The target is the (S)-ureidoglycine aminohydrolase cupin domain-containing protein from Archangiaceae.

Target sequence: MFHLDRHFSLGGALFTLDGILEAFGGSPAASGLLKRSTSLPEALDGQAMVVYSPRRRVDESLLRPLGDPEDMGGEVLEGDPVLSARIDFSEQGMMAGIFKATTGKVRIHFPFTEHATILDGEVTLTDETKQTRTLKKGDSYFIRQGQTVVWDVKGKHVIKSFFNITR

Starting minibinder: SKDVREWAIKVLKNMEKKVKDPEAKDIIRQAIRALEEGASDDEVLELLAQLRAAIIRAGSSKQSQIAINNALFMYGVFSN

Modelled complex:
Amino acid sequence: MFHLDRHFSLGGALFTLDGILEAFGGSPAASGLLKRSTSLPEALDGQAMVVYSPRRRVDESLLRPLGDPEDMGGEVLEGDPVLSARIDFSEQGMMAGIFKATTGKVRIHFPFTEHATILDGEVTLTDETKQTRTLKKGDSYFIRQGQTVVWDVKGKHVIKSFFNITR
Amino acid sequence: SKDVREWAIKVLKNMEKKVKDPEAKDIIRQAIRALEEGASDDEVLELLAQLRAAIIRAGSSKQSQIAINNALFMYGVFSN
Repeated sequence: MFHLDRHFSLGGALFTLDGILEAFGGSPAASGLLKRSTSLPEALDGQAMVVYSPRRRVDESLLRPLGDPEDMGGEVLEGDPVLSARIDFSEQGMMAGIFKATTGKVRIHFPFTEHATILDGEVTLTDETKQTRTLKKGDSYFIRQGQTVVWDVKGKHVIKSFFNITR
Repeated sequence: SKDVREWAIKVLKNMEKKVKDPEAKDIIRQAIRALEEGASDDEVLELLAQLRAAIIRAGSSKQSQIAINNALFMYGVFSN
């Protein structure tokens, strides 16, 4: 099981999840749980709360590109959505941060349980019971591990804060 | 967990379609097999790290490098 500062060997060489997070393009705080005590931007992670507010503008320059939805395990149904994220916290089975998706429709099978709050824009979600809801700035959702949801961004984008956990 | 393993298999299958390097494809197939056969999380993480190295060595696209970095990070965090 990996923790911050843990290393794993590959042919006698060491590398850390920190190096991977930097290639990920997330803030150094994104690796905060895995390295809660180690990097310069992390000086803020263990001592200061991270605030997510729909009343505050999200600094999108801190969001780093992810792969397309299919690289993240999603199925694109419409459009060409672009994904980006800032990871503020990660630890064994847990992750928190900010996520952005642009216009498009994706079917997602959730490998983790997620609580999220919409910070900007809106998204229309349809679950397996065929319940469809449009969530706007300030709305939150809770989706359990193993559920499949259709994620539909009709406007320019949606930005959310999230907390994920898997068991 | 089973859900994380199923997710990882889905991601790896998509990556196999996009990656051209034969060594990377072979490591992807090994990782999928390991996941399907219930190999330990440490064994899976080692294969993902080997895959990342192969993708970098082959000079693969930025998208492929992002994809393997995502997979390795997500699996490491969520596999416990």

All structures and effects on binding here are computed estimates, and none has been tested by experiment.

Grafting F78L/S79L/N80L onto the starting design, our first incumbent, is predicted to loosen its grip severely. On binder helix 4, F78 lies against target G93, M94, M95, F112, N164 and T166; leucine keeps only T166. The binder shifts, its L80 reaching target L10 while position 79 stays free. Losing the broad aromatic contact is the likeliest cost, though no mutation is isolated.

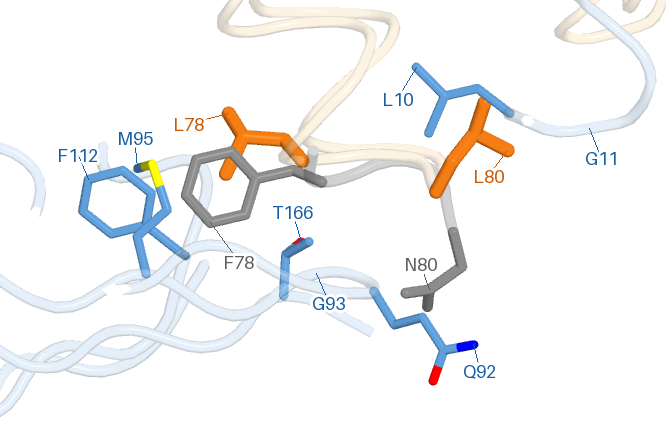
F78L and N80L with target L10, M95, F112 and T166, showing old side chains in gray, new ones in orange and target residues in blue. Here and below, any dashes link polar atoms that lie close in one sampled model; the text goes by what most predictions agree on, which may be fewer bonds.

S1L/I66D/N80V on the target: a probable impairment of modeled binding. The binder's new ends, L1 and V80, rest on target R167 and Q92, but position 66 in helix 4 lets go of target L66. A carboxylate is a poor partner for leucine, which may outweigh the packing at the termini.

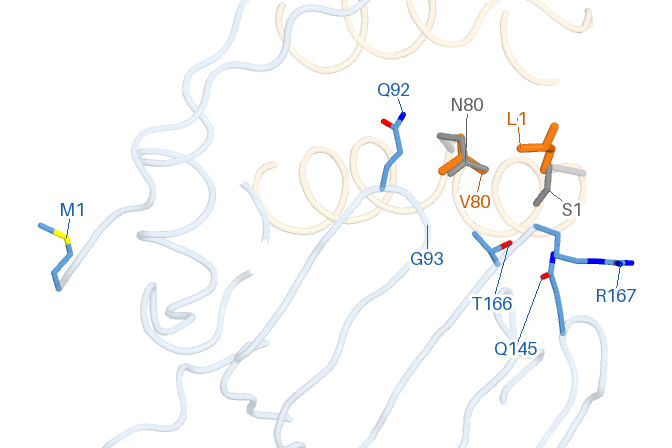
S1L and N80V with target Q92, Q145 and R167.

Probably, D3Q/W7S/N80I leaves the binder holding far less tightly, and the prediction cannot place it reliably. In the incumbent's helix 1, D3 hydrogen-bonds to target Q145, while W7 lies on target P111 and bonds to the target's M72 backbone. Serine seems too short to do both of the indole's jobs.

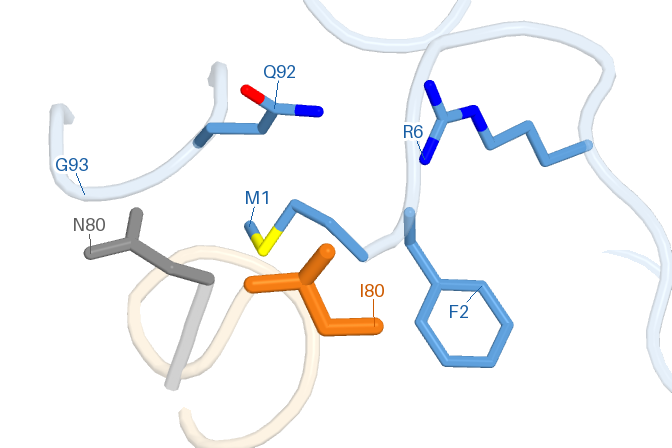
N80I, with the mutant laid onto the earlier design's pose, shown with target R6, Q92 and G93.

D3Y/L45Q/I66T is expected to improve binding, and this mutant becomes the incumbent. Binder Y3 gives up the aspartate's hydrogen bond but spreads over target P111, Q145 and now G146, and binder S1 bonds to that glutamine instead. Binder Q45, in helix 3, makes no lasting contact, and T66 trades packing on target L66 for a brush with P65. A ring against proline and glycine is a plausible source of the gain.

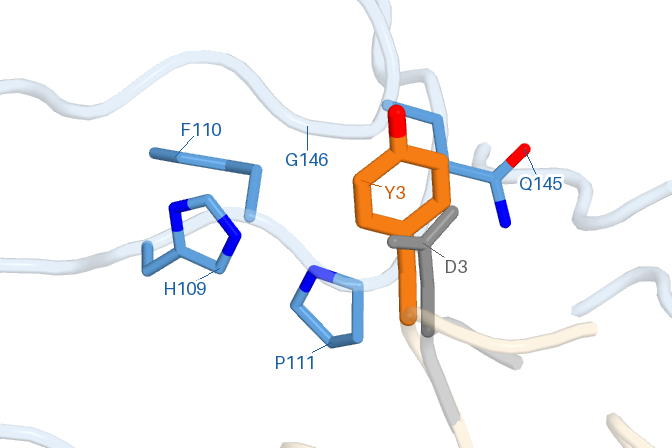
D3Y with target P111, Q145 and G146.

Adding Q63H/T66H/N69S to this new incumbent loosens its predicted grip. In helix 4, Q63 hydrogen-bonds to target D68 and D71, whereas histidine keeps only D71. Binder H66 and S69 find no stable partner, and N14 loses its bond to target D71. A new salt bridge from binder K18 to target E70 apparently fails to compensate.

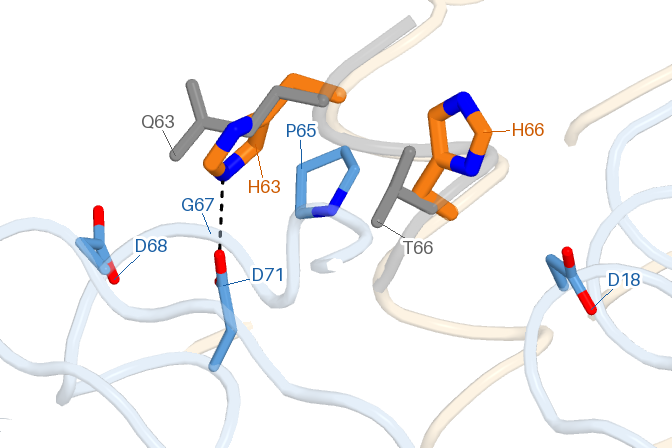
Q63H and T66H with target P65, D68 and D71.

For V11K/R52H/Q63Y, the prediction is a severe impairment, with no dependable binding geometry. Binder V11 normally sits on target M72, so lysine would bring a charge into a nonpolar contact. Tyrosine may also disturb the bonds from binder position 63 to the target's aspartates; position 52 has no regular contact to lose.

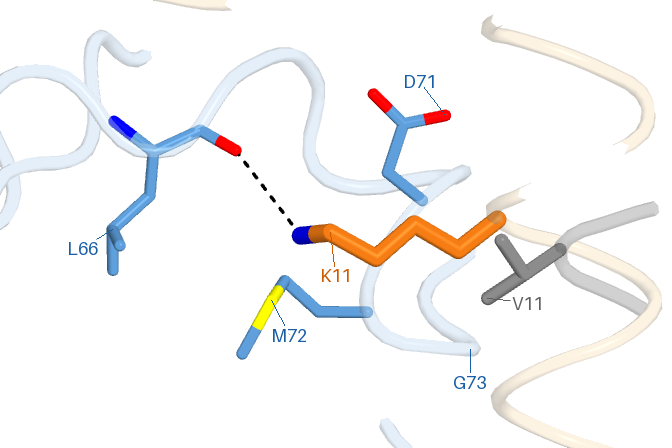
V11K with target L66, D71 and M72.

E6R/N70D/F73Q probably leaves the binder much more weakly attached, as modeled. Binder F73 covers target F24, S90 and M95, and glutamine holds none of them, perhaps because an amide suits this largely greasy patch poorly. Binder D70 bonds to the backbone of target G67, and R6, like the glutamate, only grazes target H109. In the shifted complex, binder V11 also comes off target M72.

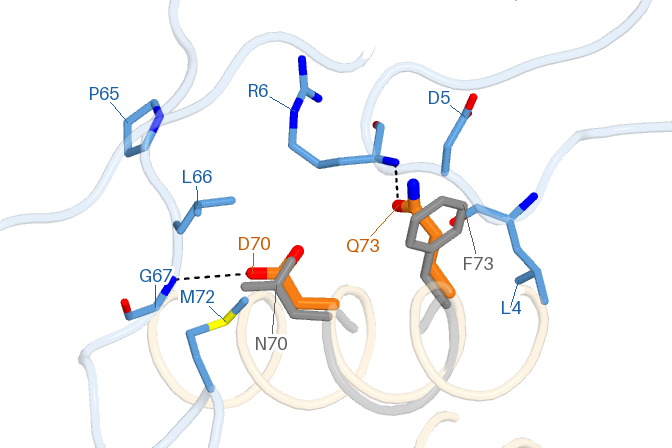
F73Q and N70D with target L66, G67 and M72.

W7Y/N69L/N80L is expected to weaken binding greatly, and no clear docking emerges. Binder N69 and N80 contribute little contact in the incumbent, so suspicion falls on position 7. Tyrosine is aromatic, but may be unable to lie on target P111 while directing its hydroxyl at the M72 backbone.

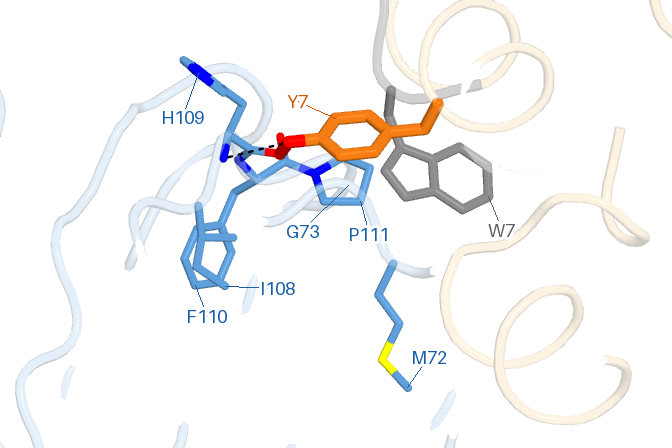
W7Y with target M72, G73 and P111.

Grafting T66R/N70M/F78I onto the incumbent sharply loosens its computed grip. Binder R66 and M70 both reach target F24, and the arginine also bonds to the target's P65 backbone. But binder I78 abandons the whole patch around target M95 and F112, while binder Y3 and V4 slip off target P111 and T166. The new contacts seem a poor exchange for those.

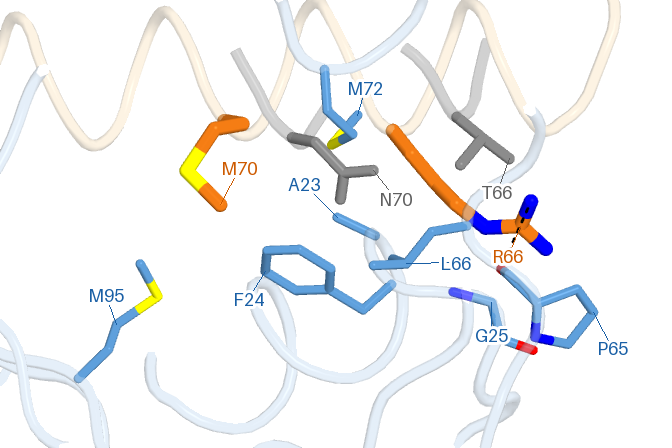
T66R and N70M with target F24, G25, P65 and L66.

V4F/F73M/M74Y on the target: a probable wash in predicted binding, so the incumbent stays. Binder M73 only skims target I20 and M95. Meanwhile binder Y74 spans target M72, M95 and F112, where methionine met only M72, and binder position 4 swaps target T166 for P111 and F112. The added rings may repay the lost one.

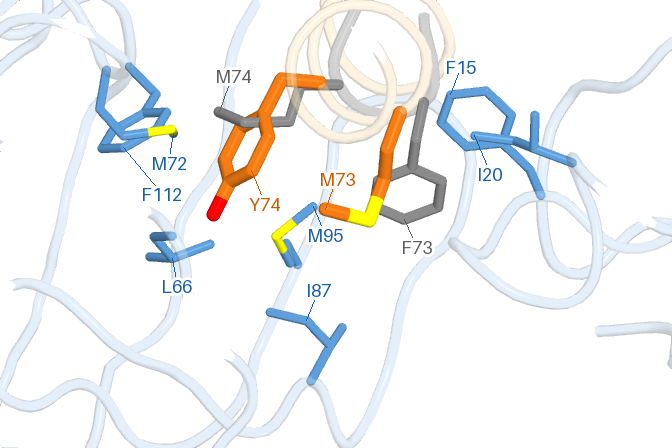
F73M and M74Y with target I20, M72, M95 and F112.

In all likelihood, W7Y/F73N/F78T leaves binding far weaker, with the modeled binder finding no settled position. It replaces the indole that bonds to target M72 and swaps the rings on target M95 for small polar groups. Both contacting helices presumably suffer, but the losses cannot be apportioned.

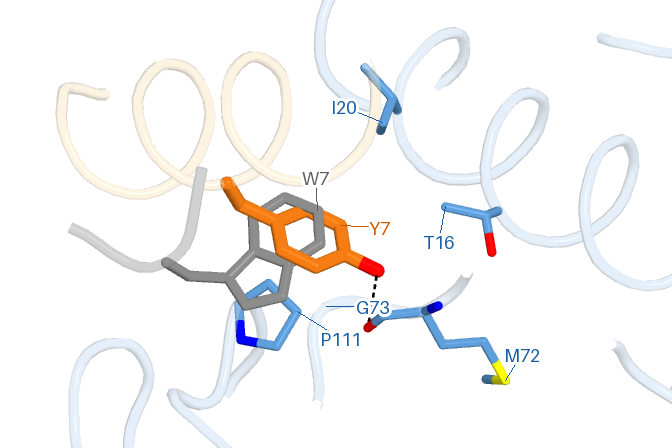
W7Y with target I20, M72 and P111.

Q50R/F73A/N80Q is expected to leave binding about as it is, and is not carried forward. The binder shifts so that A73 meets target I20 instead of F24, S90 and M95. Binder Q80 gains a bond to the backbone of target Q92, while position 50 stays unengaged. So the ring at binder position 73 is dispensable here, perhaps because alanine remains nonpolar and the tail compensates.

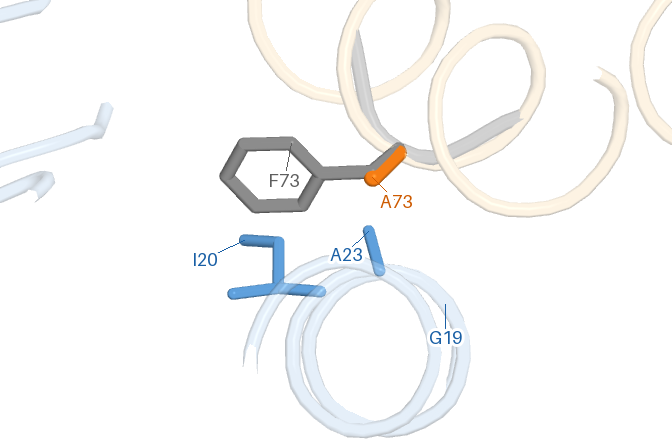
F73A, with the old binder laid onto the new pose, shown with target G19, I20 and A23.

Putting S64A/N70I/V77M into the incumbent is predicted to loosen its grip badly. Binder I70 settles on target L66 and M72, which asparagine only brushed, and position 64 remains free. Binder M77 keeps the backbone bond to target G93 but leaves M95 and reaches E91. Binder V11, N14 and Q63 lose their holds on target M72, E70 and D68, respectively. The longer side chain at 77 may be levering the binder out of place.

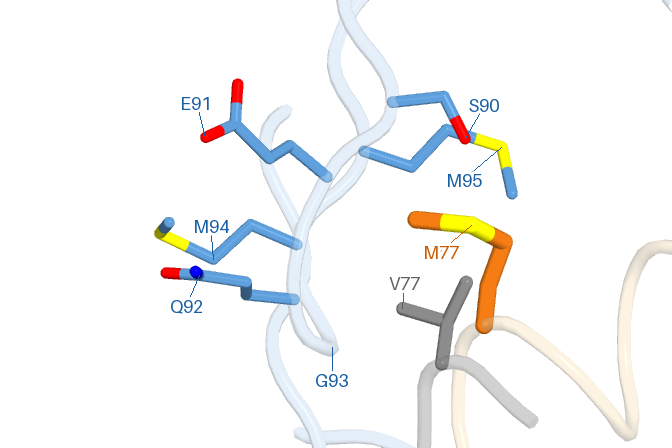
V77M with target S90, E91, G93 and M95.

R52V/Q63Y/M74Y on the target: a likely impairment of computed binding. Binder Y63 bonds to target D71 but no longer to D68, and binder Y74 trades packing on target M72 for a bond to the D71 backbone. Binder V52 stays out of contact. Binder V77 also loses its backbone bond to target G93, so the cost may be spread along helix 4.

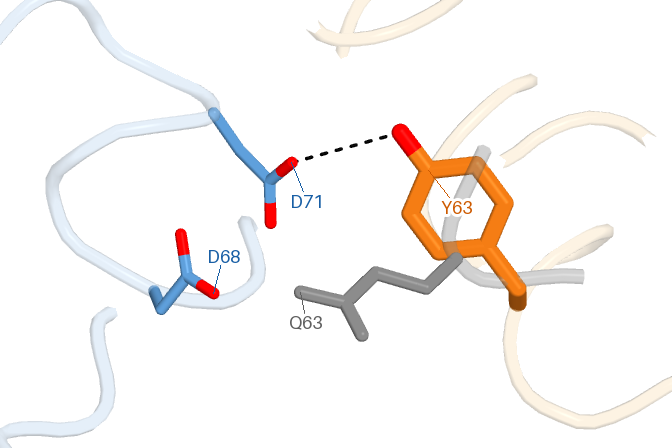
Q63Y with target D68 and D71.

Probably, Y3F/V77W/N80L leaves the modeled binder bound far less tightly. Binder F3 keeps target Q145 and G146 but loses P111, and binder S1 loses its bond to target Q145. Binder W77 extends to target M94 and T166, and binder L80 rests on target Q92. Again, bulk at position 77 may buy local contact at the expense of the overall fit.

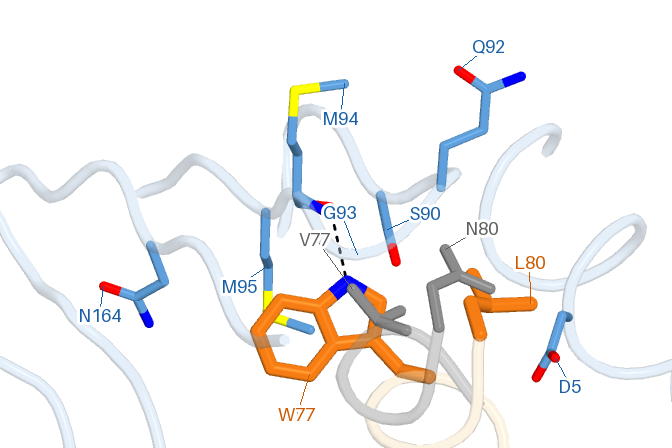
V77W and N80L with target Q92, G93, M94 and M95.

I68A/N70I/Y75F is expected to improve binding greatly, and takes over as the incumbent. Binder I70 turns the asparagine's glancing contact into packing on target L66 and M72. Binder F75 reaches target L17, where tyrosine had no steady partner, and binder position 68 stays off the interface. As the complex resettles, binder V4 and W7 gain target F112. A better nonpolar match is the likely explanation, but N70I also occurs in the much poorer S64A/N70I/V77M mutant, so its companions matter.

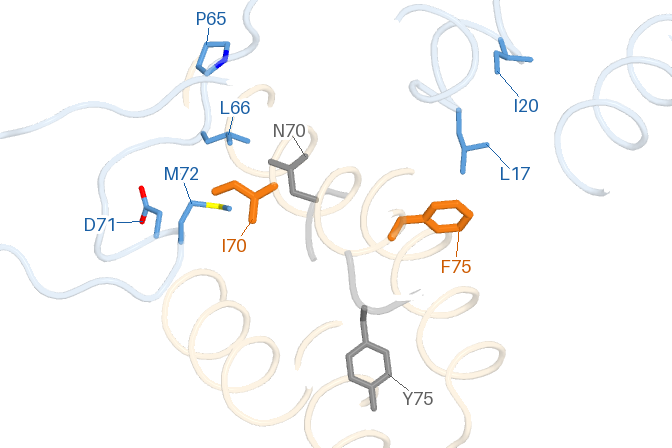
N70I and Y75F with target L17, L66 and M72.

The best design overall therefore carries D3Y/L45Q/I66T/I68A/N70I/Y75F.

Its sequence is: SKYVREWAIKVLKNMEKKVKDPEAKDIIRQAIRALEEGASDDEVQELLAQLRAAIIRAGSSKQSQTAANIALFMFGVFSN

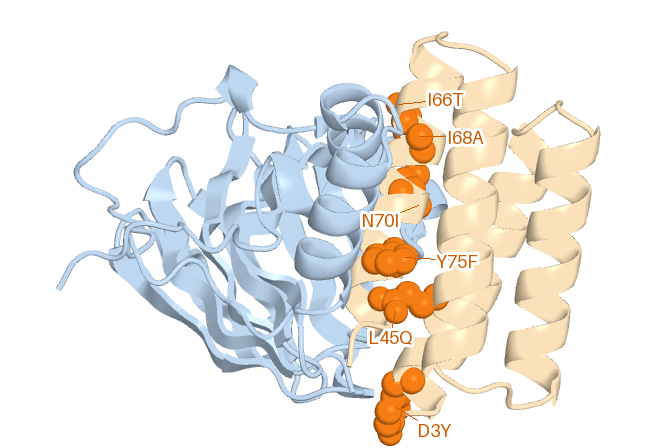
The whole final complex, with the target pale blue, the binder pale orange and side chains that differ from the start as orange spheres.

The predictions favor a binder that lays nonpolar side chains from helices 1 and 4 across target L66, M72, M95, P111 and F112. On helix 1, that means tyrosine at 3, valine at 11, and tryptophan at 7, which both packs and bonds to the target's M72 backbone. On helix 4, it means isoleucine at 70 together with phenylalanine at 75, which reaches target L17, plus a nonpolar residue at 73 and a compact valine at 77. Polar contacts complete the fit: binder K18 pairs with target D68 and D71, binder N14 bonds to the backbone of target E70, and the binder's tail makes backbone bonds to target Q92 and G93.

The same predictions argue against replacing binder W7, putting a charge at 11, 66 or 70, placing an amide at 73, or enlarging 77. Binder F78 and Q63 are also best left alone, since every mutant replacing either fares worse, although neither is among the final design's main contacts. Because the mutations always come in groups, each of these preferences remains an inference.